A nanobody against formate dehydrogenase, replacement by replacement

The target was a formate dehydrogenase sequence from Gammaproteobacteria, possibly a single domain of the protein: MSSELDHLIKMINQIASNIAIGENDTVASEKVADHIRRFWAKSMKQQIISYVEQGGDQLQPAAIAAVRLLN

The starting binder was a nanobody of 117 residues: QLQLVESGGGLVQAGGSLRLSCTASGSGYDYGWFRQGPGKEREFVAYISDDGRYTYYADSVKGRFTISRDNAKNTLYLQMNSLKSEDTAVYYCAAADSRAPFLFHVWGKGTRVTVSS

In silico complex, binder last:
Amino acid sequence: MSSELDHLIKMINQIASNIAIGENDTVASEKVADHIRRFWAKSMKQQIISYVEQGGDQLQPAAIAAVRLLN
Amino acid sequence: QLQLVESGGGLVQAGGSLRLSCTASGSGYDYGWFRQGPGKEREFVAYISDDGRYTYYADSVKGRFTISRDNAKNTLYLQMNSLKSEDTAVYYCAAADSRAPFLFHVWGKGTRVTVSS
Repeated sequence: MSSELDHLIKMINQIASNIAIGENDTVASEKVADHIRRFWAKSMKQQIISYVEQGGDQLQPAAIAAVRLLN
Repeated sequence: QLQLVESGGGLVQAGGSLRLSCTASGSGYDYGWFRQGPGKEREFVAYISDDGRYTYYADSVKGRFTISRDNAKNTLYLQMNSLKSEDTAVYYCAAADSRAPFLFHVWGKGTRVTVSS
């Protein structure tokens, strides 16, 4: 796993933990996905999408759900 | 309260270079550069982690722009090379707590960059 991908995994888990406080799972995943659409470069999104396709083992459930909402 | 002040904007010829600075009144932050061109929405340009180890760039600037930081001076930089007319924009620095990456909560007022042909 590349150091860039490791850092992207850490970041999306931290985003999910901070955005999703007090939200149900659907709202949480939608907020994380919207954030990534707005702020992440295409290459960052492509890496995390590929990671989820391979199982996404280190991602929190809200992060996995958010990535699946991308496109 | 954290404050961010940009500087270094100005008029530059296409193909030229310009270095933007952003001075922060505190430490412990990840930083980003964003820009807003005429009639456009604000867009991501570059990001740097609090320890400087991780950087990310928008595809449109990759290879031409370099984000860096000097933590001793609480200062963020954007080196812009090979400038194009489409780089004309107001450039904003932004800060996020390192434990909440990309959740930018403090923004500078911006510095204008105009690239002439």

The site was mostly helical. The target's H7, L8, M11, Q14 and N18 formed one stretch of it, and H35, F39, W40 and M44 another. Against these, the nanobody set Y54 and Y56, from around its second binding loop (CDR2), and residues 99 to 103 of its third (CDR3). Numbering is sequential along each chain and follows no antibody scheme.

Every structure and outcome here came from computer prediction, with nothing measured at the bench. Each variant was compared with its parent, the best design up to that point.

Replacing Y with N at position 54 weakened predicted binding to the target. The tyrosine had rested against the target's H7, and with asparagine the nanobody could not be placed reliably. A short amide probably covers a histidine less well than an aromatic ring does. Y54 stayed.

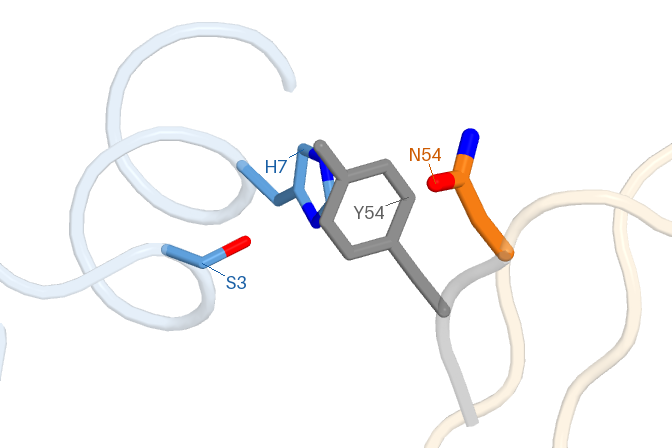
Y to N at position 54, with the old side chain in gray, the new one in orange, and target residues S3 and H7 in blue. Each close-up shows one of several predicted models, with close polar atoms joined by dashes; the discussion ignores those that don't recur across predictions.

What L to I at position 103 did was boost predicted binding. Leucine had touched the target's N18 and H35, whereas isoleucine kept N18 and met I19 in place of H35. The two side chains are equal in size, so the gain probably came from shape, with the earlier branch point presenting a nonpolar surface to I19. This variant became the parent.

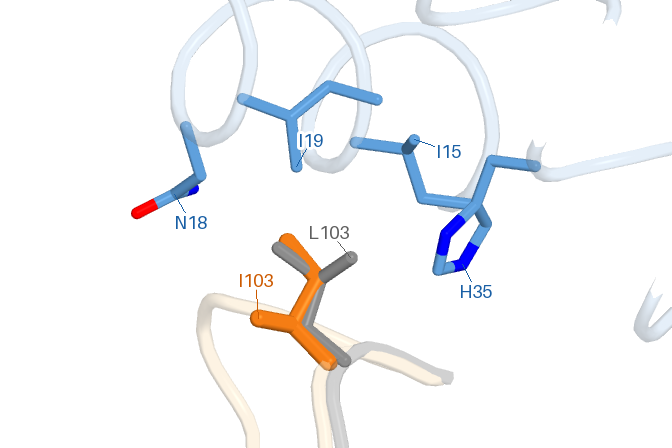
L to I at position 103, beside target residues I15, N18, I19 and H35.

With Y to I at position 56, recognition of the target was predicted to deteriorate sharply. The tyrosine had lain across the target's E4, H7, L8, M11 and M44 and formed a hydrogen bond with H7. The variant had no trustworthy placement, perhaps because isoleucine, though hydrophobic, lacks both the broad ring and the hydroxyl. It was set aside.

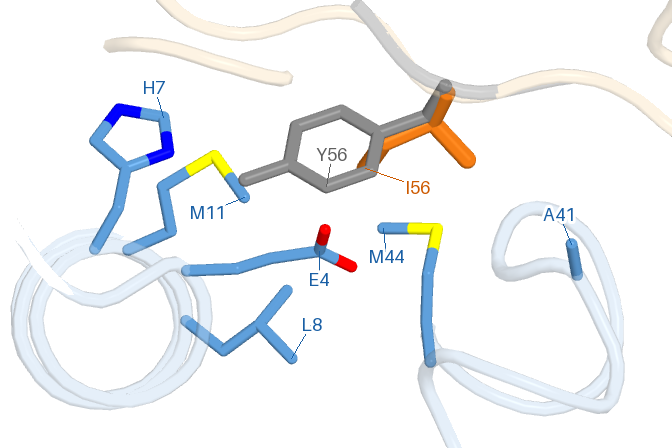
Y to I at position 56, overlaid on the parent's pose, with target residues including H7, L8, M11 and M44.

F to W at position 102 was a gain for predicted binding. Tryptophan kept the phenylalanine's contacts with the target's M11, F39, W40 and M44, along with the backbone hydrogen bond to H35, and it also reached I15. The larger ring system seems to have filled this hydrophobic patch more completely. W102 joined I103 in the parent.

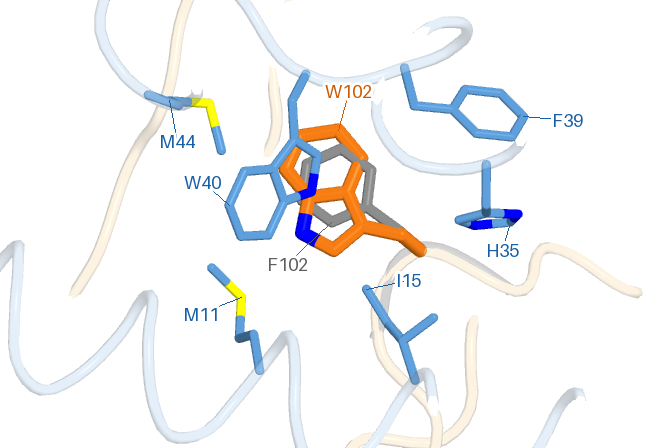
F to W at position 102, among target residues M11, I15, H35, F39, W40 and M44.

The nanobody with Y to D at position 56 was a far weaker predicted binder than the parent. No dependable arrangement of the complex emerged. Aspartate would put a small, charged group where the ring had covered the target's L8, M11 and M44, and burying a charge among such residues is usually costly. Tyrosine was retained.

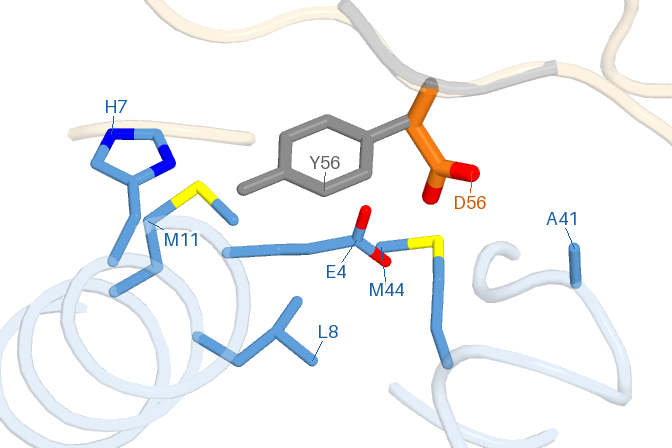
Y to D at position 56, overlaid on the parent's pose, with target residues including E4, L8, M11 and M44.

Changing Y to H at position 56 greatly decreased the nanobody's predicted affinity. Histidine still formed a hydrogen bond with the target's H7 and touched L8, M11 and M44, losing only E4. The binder's D59 even gained hydrogen bonds to the target's S43. The smaller ring may have covered the patch less well, but the contacts do not explain so large a drop. The parent stood.

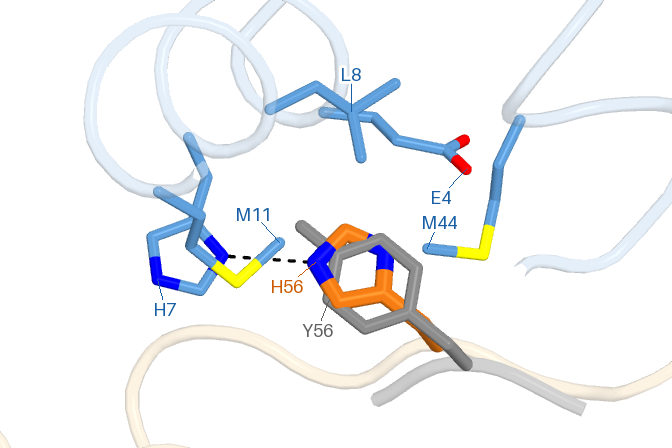
Y to H at position 56, with target residues E4, H7, L8, M11 and M44.

Combining Y to N at position 54 with W to F at position 102 weakened predicted binding severely. The pair removed the ring beside the target's H7 and shrank the one that had reached I15, leaving the nanobody's position uncertain. Both residues had been the poorer option in earlier single comparisons, so both probably contributed. Neither was kept.

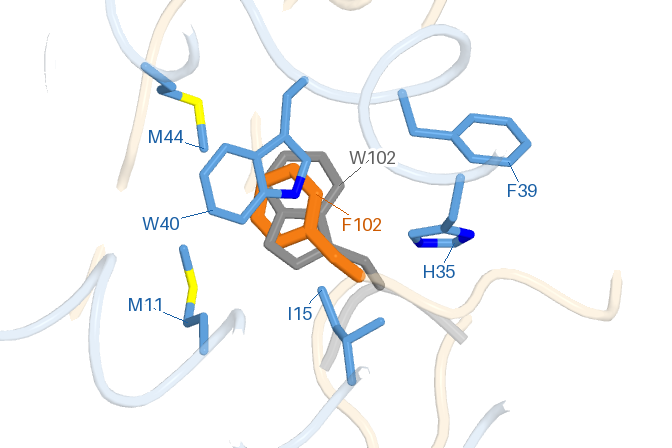
W to F at position 102, with target residues M11, I15, H35, F39, W40 and M44.

What W to Y at position 102 did was cut predicted binding steeply. Tryptophan's fit among the target's M11, I15, F39, W40 and M44 gave way to a complex too uncertain to interpret. Tyrosine is aromatic too, but it is smaller, and its hydroxyl may have lacked a partner in these nonpolar surroundings. W102 remained.

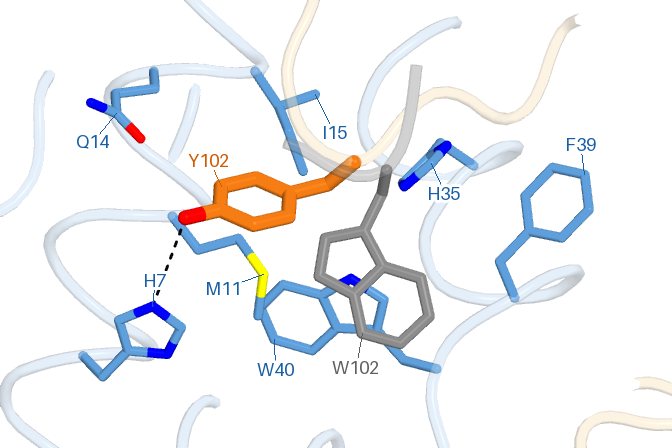
W to Y at position 102, with target residues including M11, I15, F39 and W40.

With D to P at position 97 and R to N at position 99, recognition was predicted to improve. Position 97 made no lasting contact before or after, and position 99 kept its backbone hydrogen bond to the target's N18. Further along CDR3, however, the binder's F104 now leaned on the target's F39. Proline restricts the backbone and the pair removed charged side chains, so the loop may have settled differently, though neither replacement can take the credit alone. Both entered the parent.

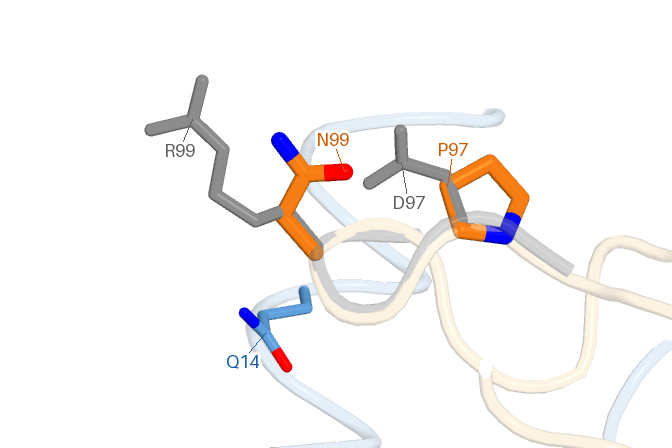
D to P at position 97 and R to N at position 99, with target residue Q14.

Y to Q at position 54 was a large loss for predicted binding. In this parent the tyrosine touched the target's S3 as well as H7, while the glutamine variant found no convincing placement. As with asparagine, an amide seemed a poor substitute for the flat ring, even with a longer reach. The variant was dropped.

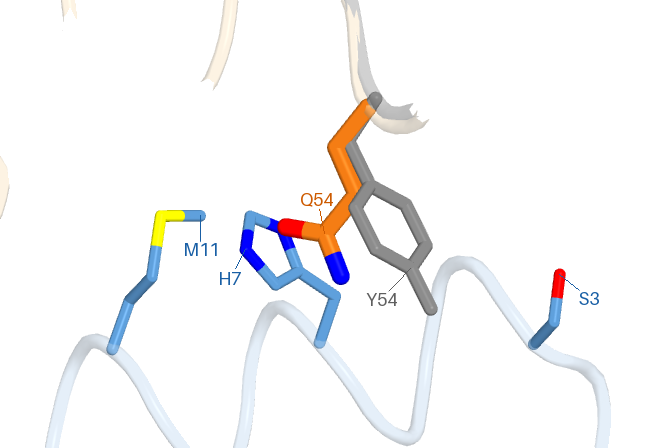
Y to Q at position 54, overlaid on the parent's pose, with target residues S3, H7 and M11.

The nanobody with D to W at position 50 was comparable to the parent in predicted binding. Neither side chain at this CDR2 position engaged the target consistently, which probably explains why such a big change in size and charge mattered so little. The parent kept D50.

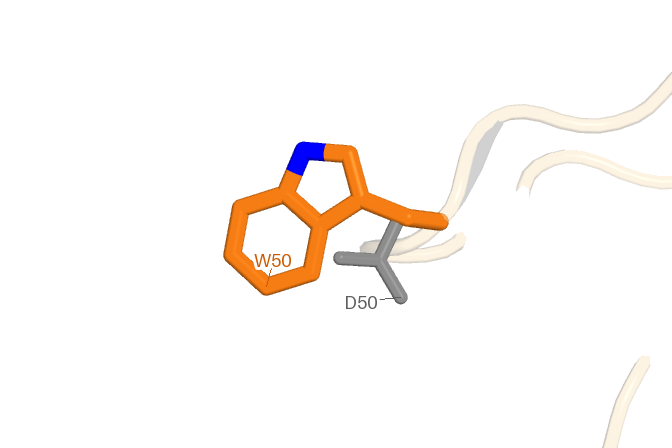
D to W at position 50, with no target residue near enough to be drawn.

Changing S to T at position 49 together with D to W at position 50 did not appreciably alter predicted affinity. Threonine, like serine, only grazed the target's H7, and position 50 again had no stable partner. A hydrogen bond appeared between the binder's D59 and the target's S43 without evident benefit. The pair was not carried forward.

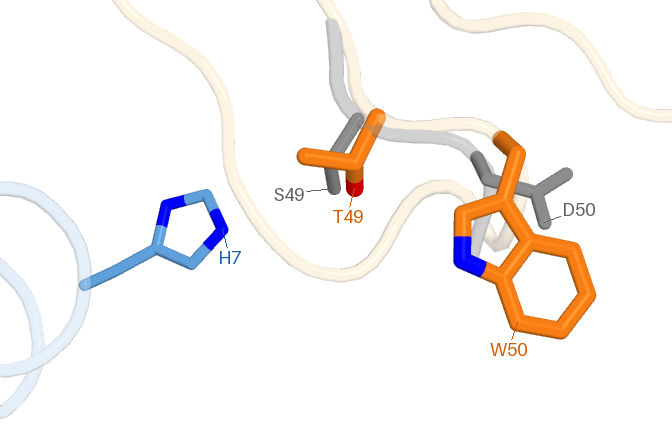
S to T at position 49 and D to W at position 50, with target residue H7.

N to Q at position 99 with P to M at position 101 greatly weakened predicted binding. In the parent, N99 made a backbone hydrogen bond to the target's N18, and P101 sat against M11 and Q14 of the target. The variant could not be positioned with confidence and was discarded. Losing proline may have loosened the loop next to the binder's W102, but the two replacements were not tested separately.

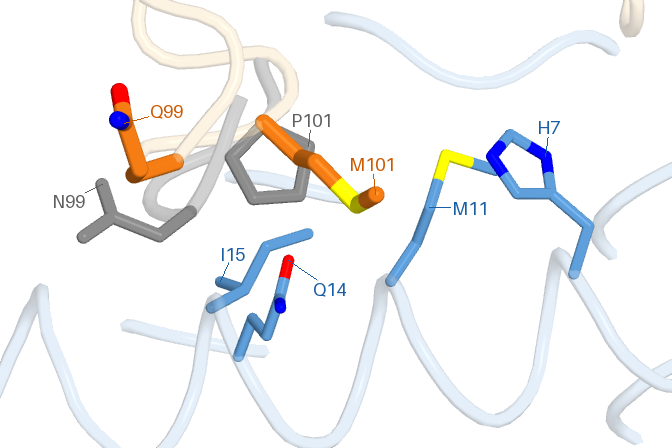
N to Q at position 99 and P to M at position 101, with target residues H7, M11, Q14 and I15.

What Y to M at position 31 and S to P at position 98 did together was reduce predicted binding. Position 31, in the CDR1 region, had no persistent contact either way, and position 98 still only brushed the target's Q14. Yet the binder's F104 lost its contact with the target's F39, which suggests an indirect effect on loop shape from either or both. The parent was unchanged.

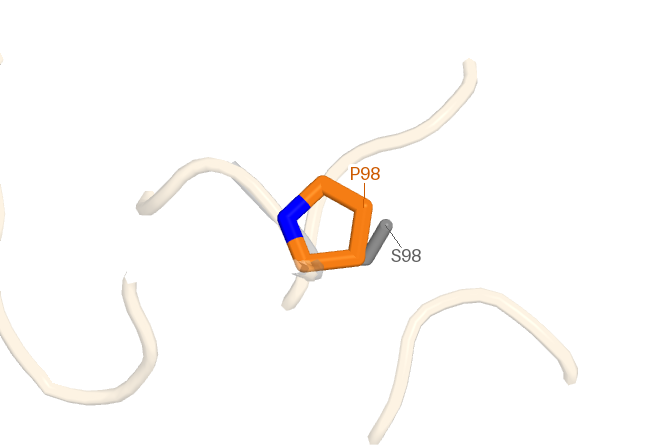
S to P at position 98, with no target residue near enough to be drawn.

With W to I at position 102, recognition was expected to deteriorate badly. No reliable complex replaced the one in which tryptophan spanned the target's M11, I15, F39, W40 and M44. Hydrophobicity alone was apparently insufficient, as isoleucine offers much less surface. Tryptophan stayed.

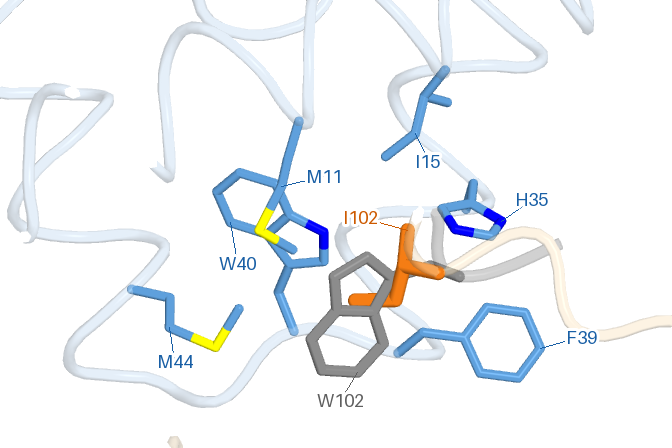
W to I at position 102, among target residues M11, I15, H35, F39, W40 and M44.

I to R at position 103 with F to L at position 104 was a heavy loss for predicted binding. The isoleucine had met the target's N18 and I19, and the phenylalanine its F39, but the variant's placement was unclear. A charge beside I19, the loss of an aromatic partner for F39, or both could have been responsible. Neither replacement was adopted.

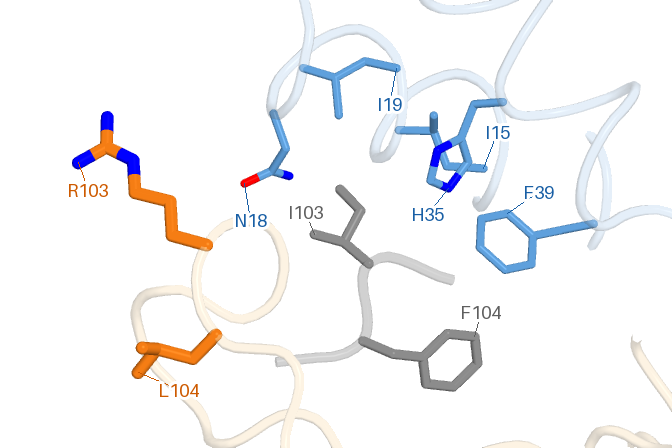
I to R at position 103 and F to L at position 104, overlaid on the parent's pose, with target residues including N18, I19 and F39.

The nanobody with H to F at position 105 roughly matched the parent in predicted binding. Although next to the binder's F104, this position made no sustained contact with either side chain, so the more hydrophobic ring presumably had nothing to cover. H105 was kept.

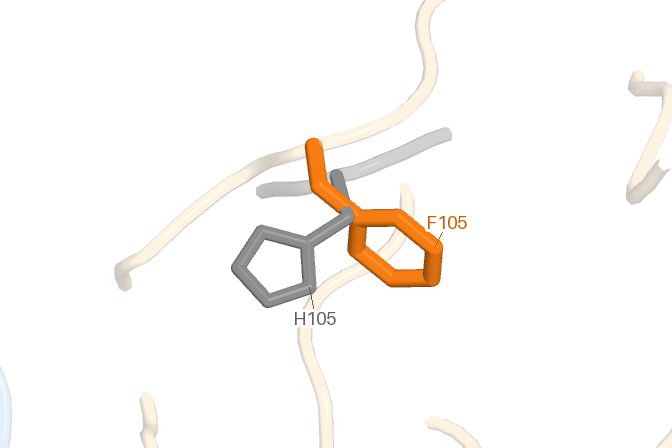
H to F at position 105, with no target residue near enough to be drawn.

Changing Y to R at position 56 sharply decreased predicted affinity. Arginine could in principle pair with the target's E4, but the variant yielded no credible arrangement and was rejected. A flexible, charged chain probably could not reproduce the tyrosine's fit over the target's H7, L8, M11 and M44.

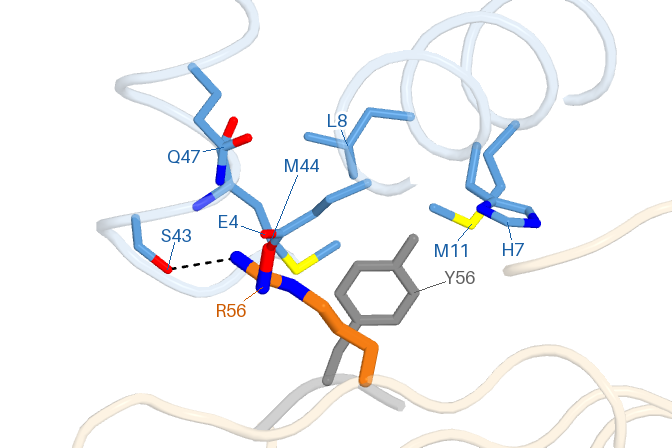
Y to R at position 56, with target residues including E4, H7, L8, M11 and M44.

The best design overall carried D to P at position 97, R to N at position 99, F to W at position 102 and L to I at position 103. It was predicted to bind far better than the starting nanobody, with moderate confidence in the modelled interface.

Its sequence was: QLQLVESGGGLVQAGGSLRLSCTASGSGYDYGWFRQGPGKEREFVAYISDDGRYTYYADSVKGRFTISRDNAKNTLYLQMNSLKSEDTAVYYCAAAPSNAPWIFHVWGKGTRVTVSS

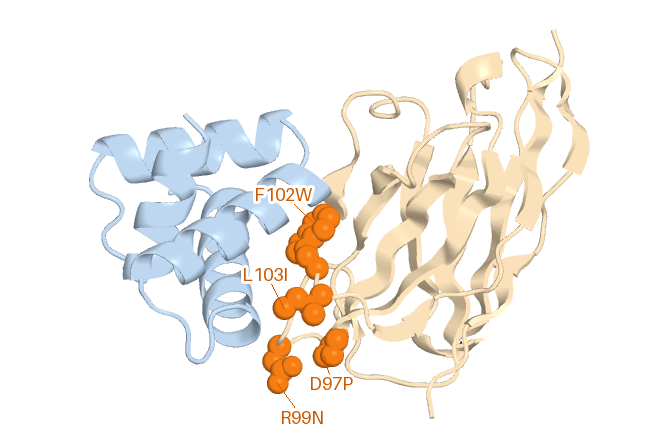
The final complex, with the target in pale blue, the binder in pale orange, and side chains that differ from the start as orange spheres.

For this target, the predictions favored large aromatic side chains around its M11 and M44. On the binder, that meant tyrosine at 56, also hydrogen bonded to the target's H7, and tryptophan at 102, reaching the target's I15, F39 and W40. Tyrosine at 54 and isoleucine at 103 extended the interface. The binder's P101 and F104 also looked worth preserving, although each was replaced only as part of a pair. Its F34, K62 and A100 made contacts but were never varied.

The predictions disfavored amides at 54, aliphatic, charged or smaller aromatic residues at 56, and the smaller side chains tried at 102. Extra bulk at 49, 50 or 105 brought no benefit. Replacements with little direct contact still called for care around CDR3, where the favored designs combined P97 with N99 and kept F104 against the target's F39.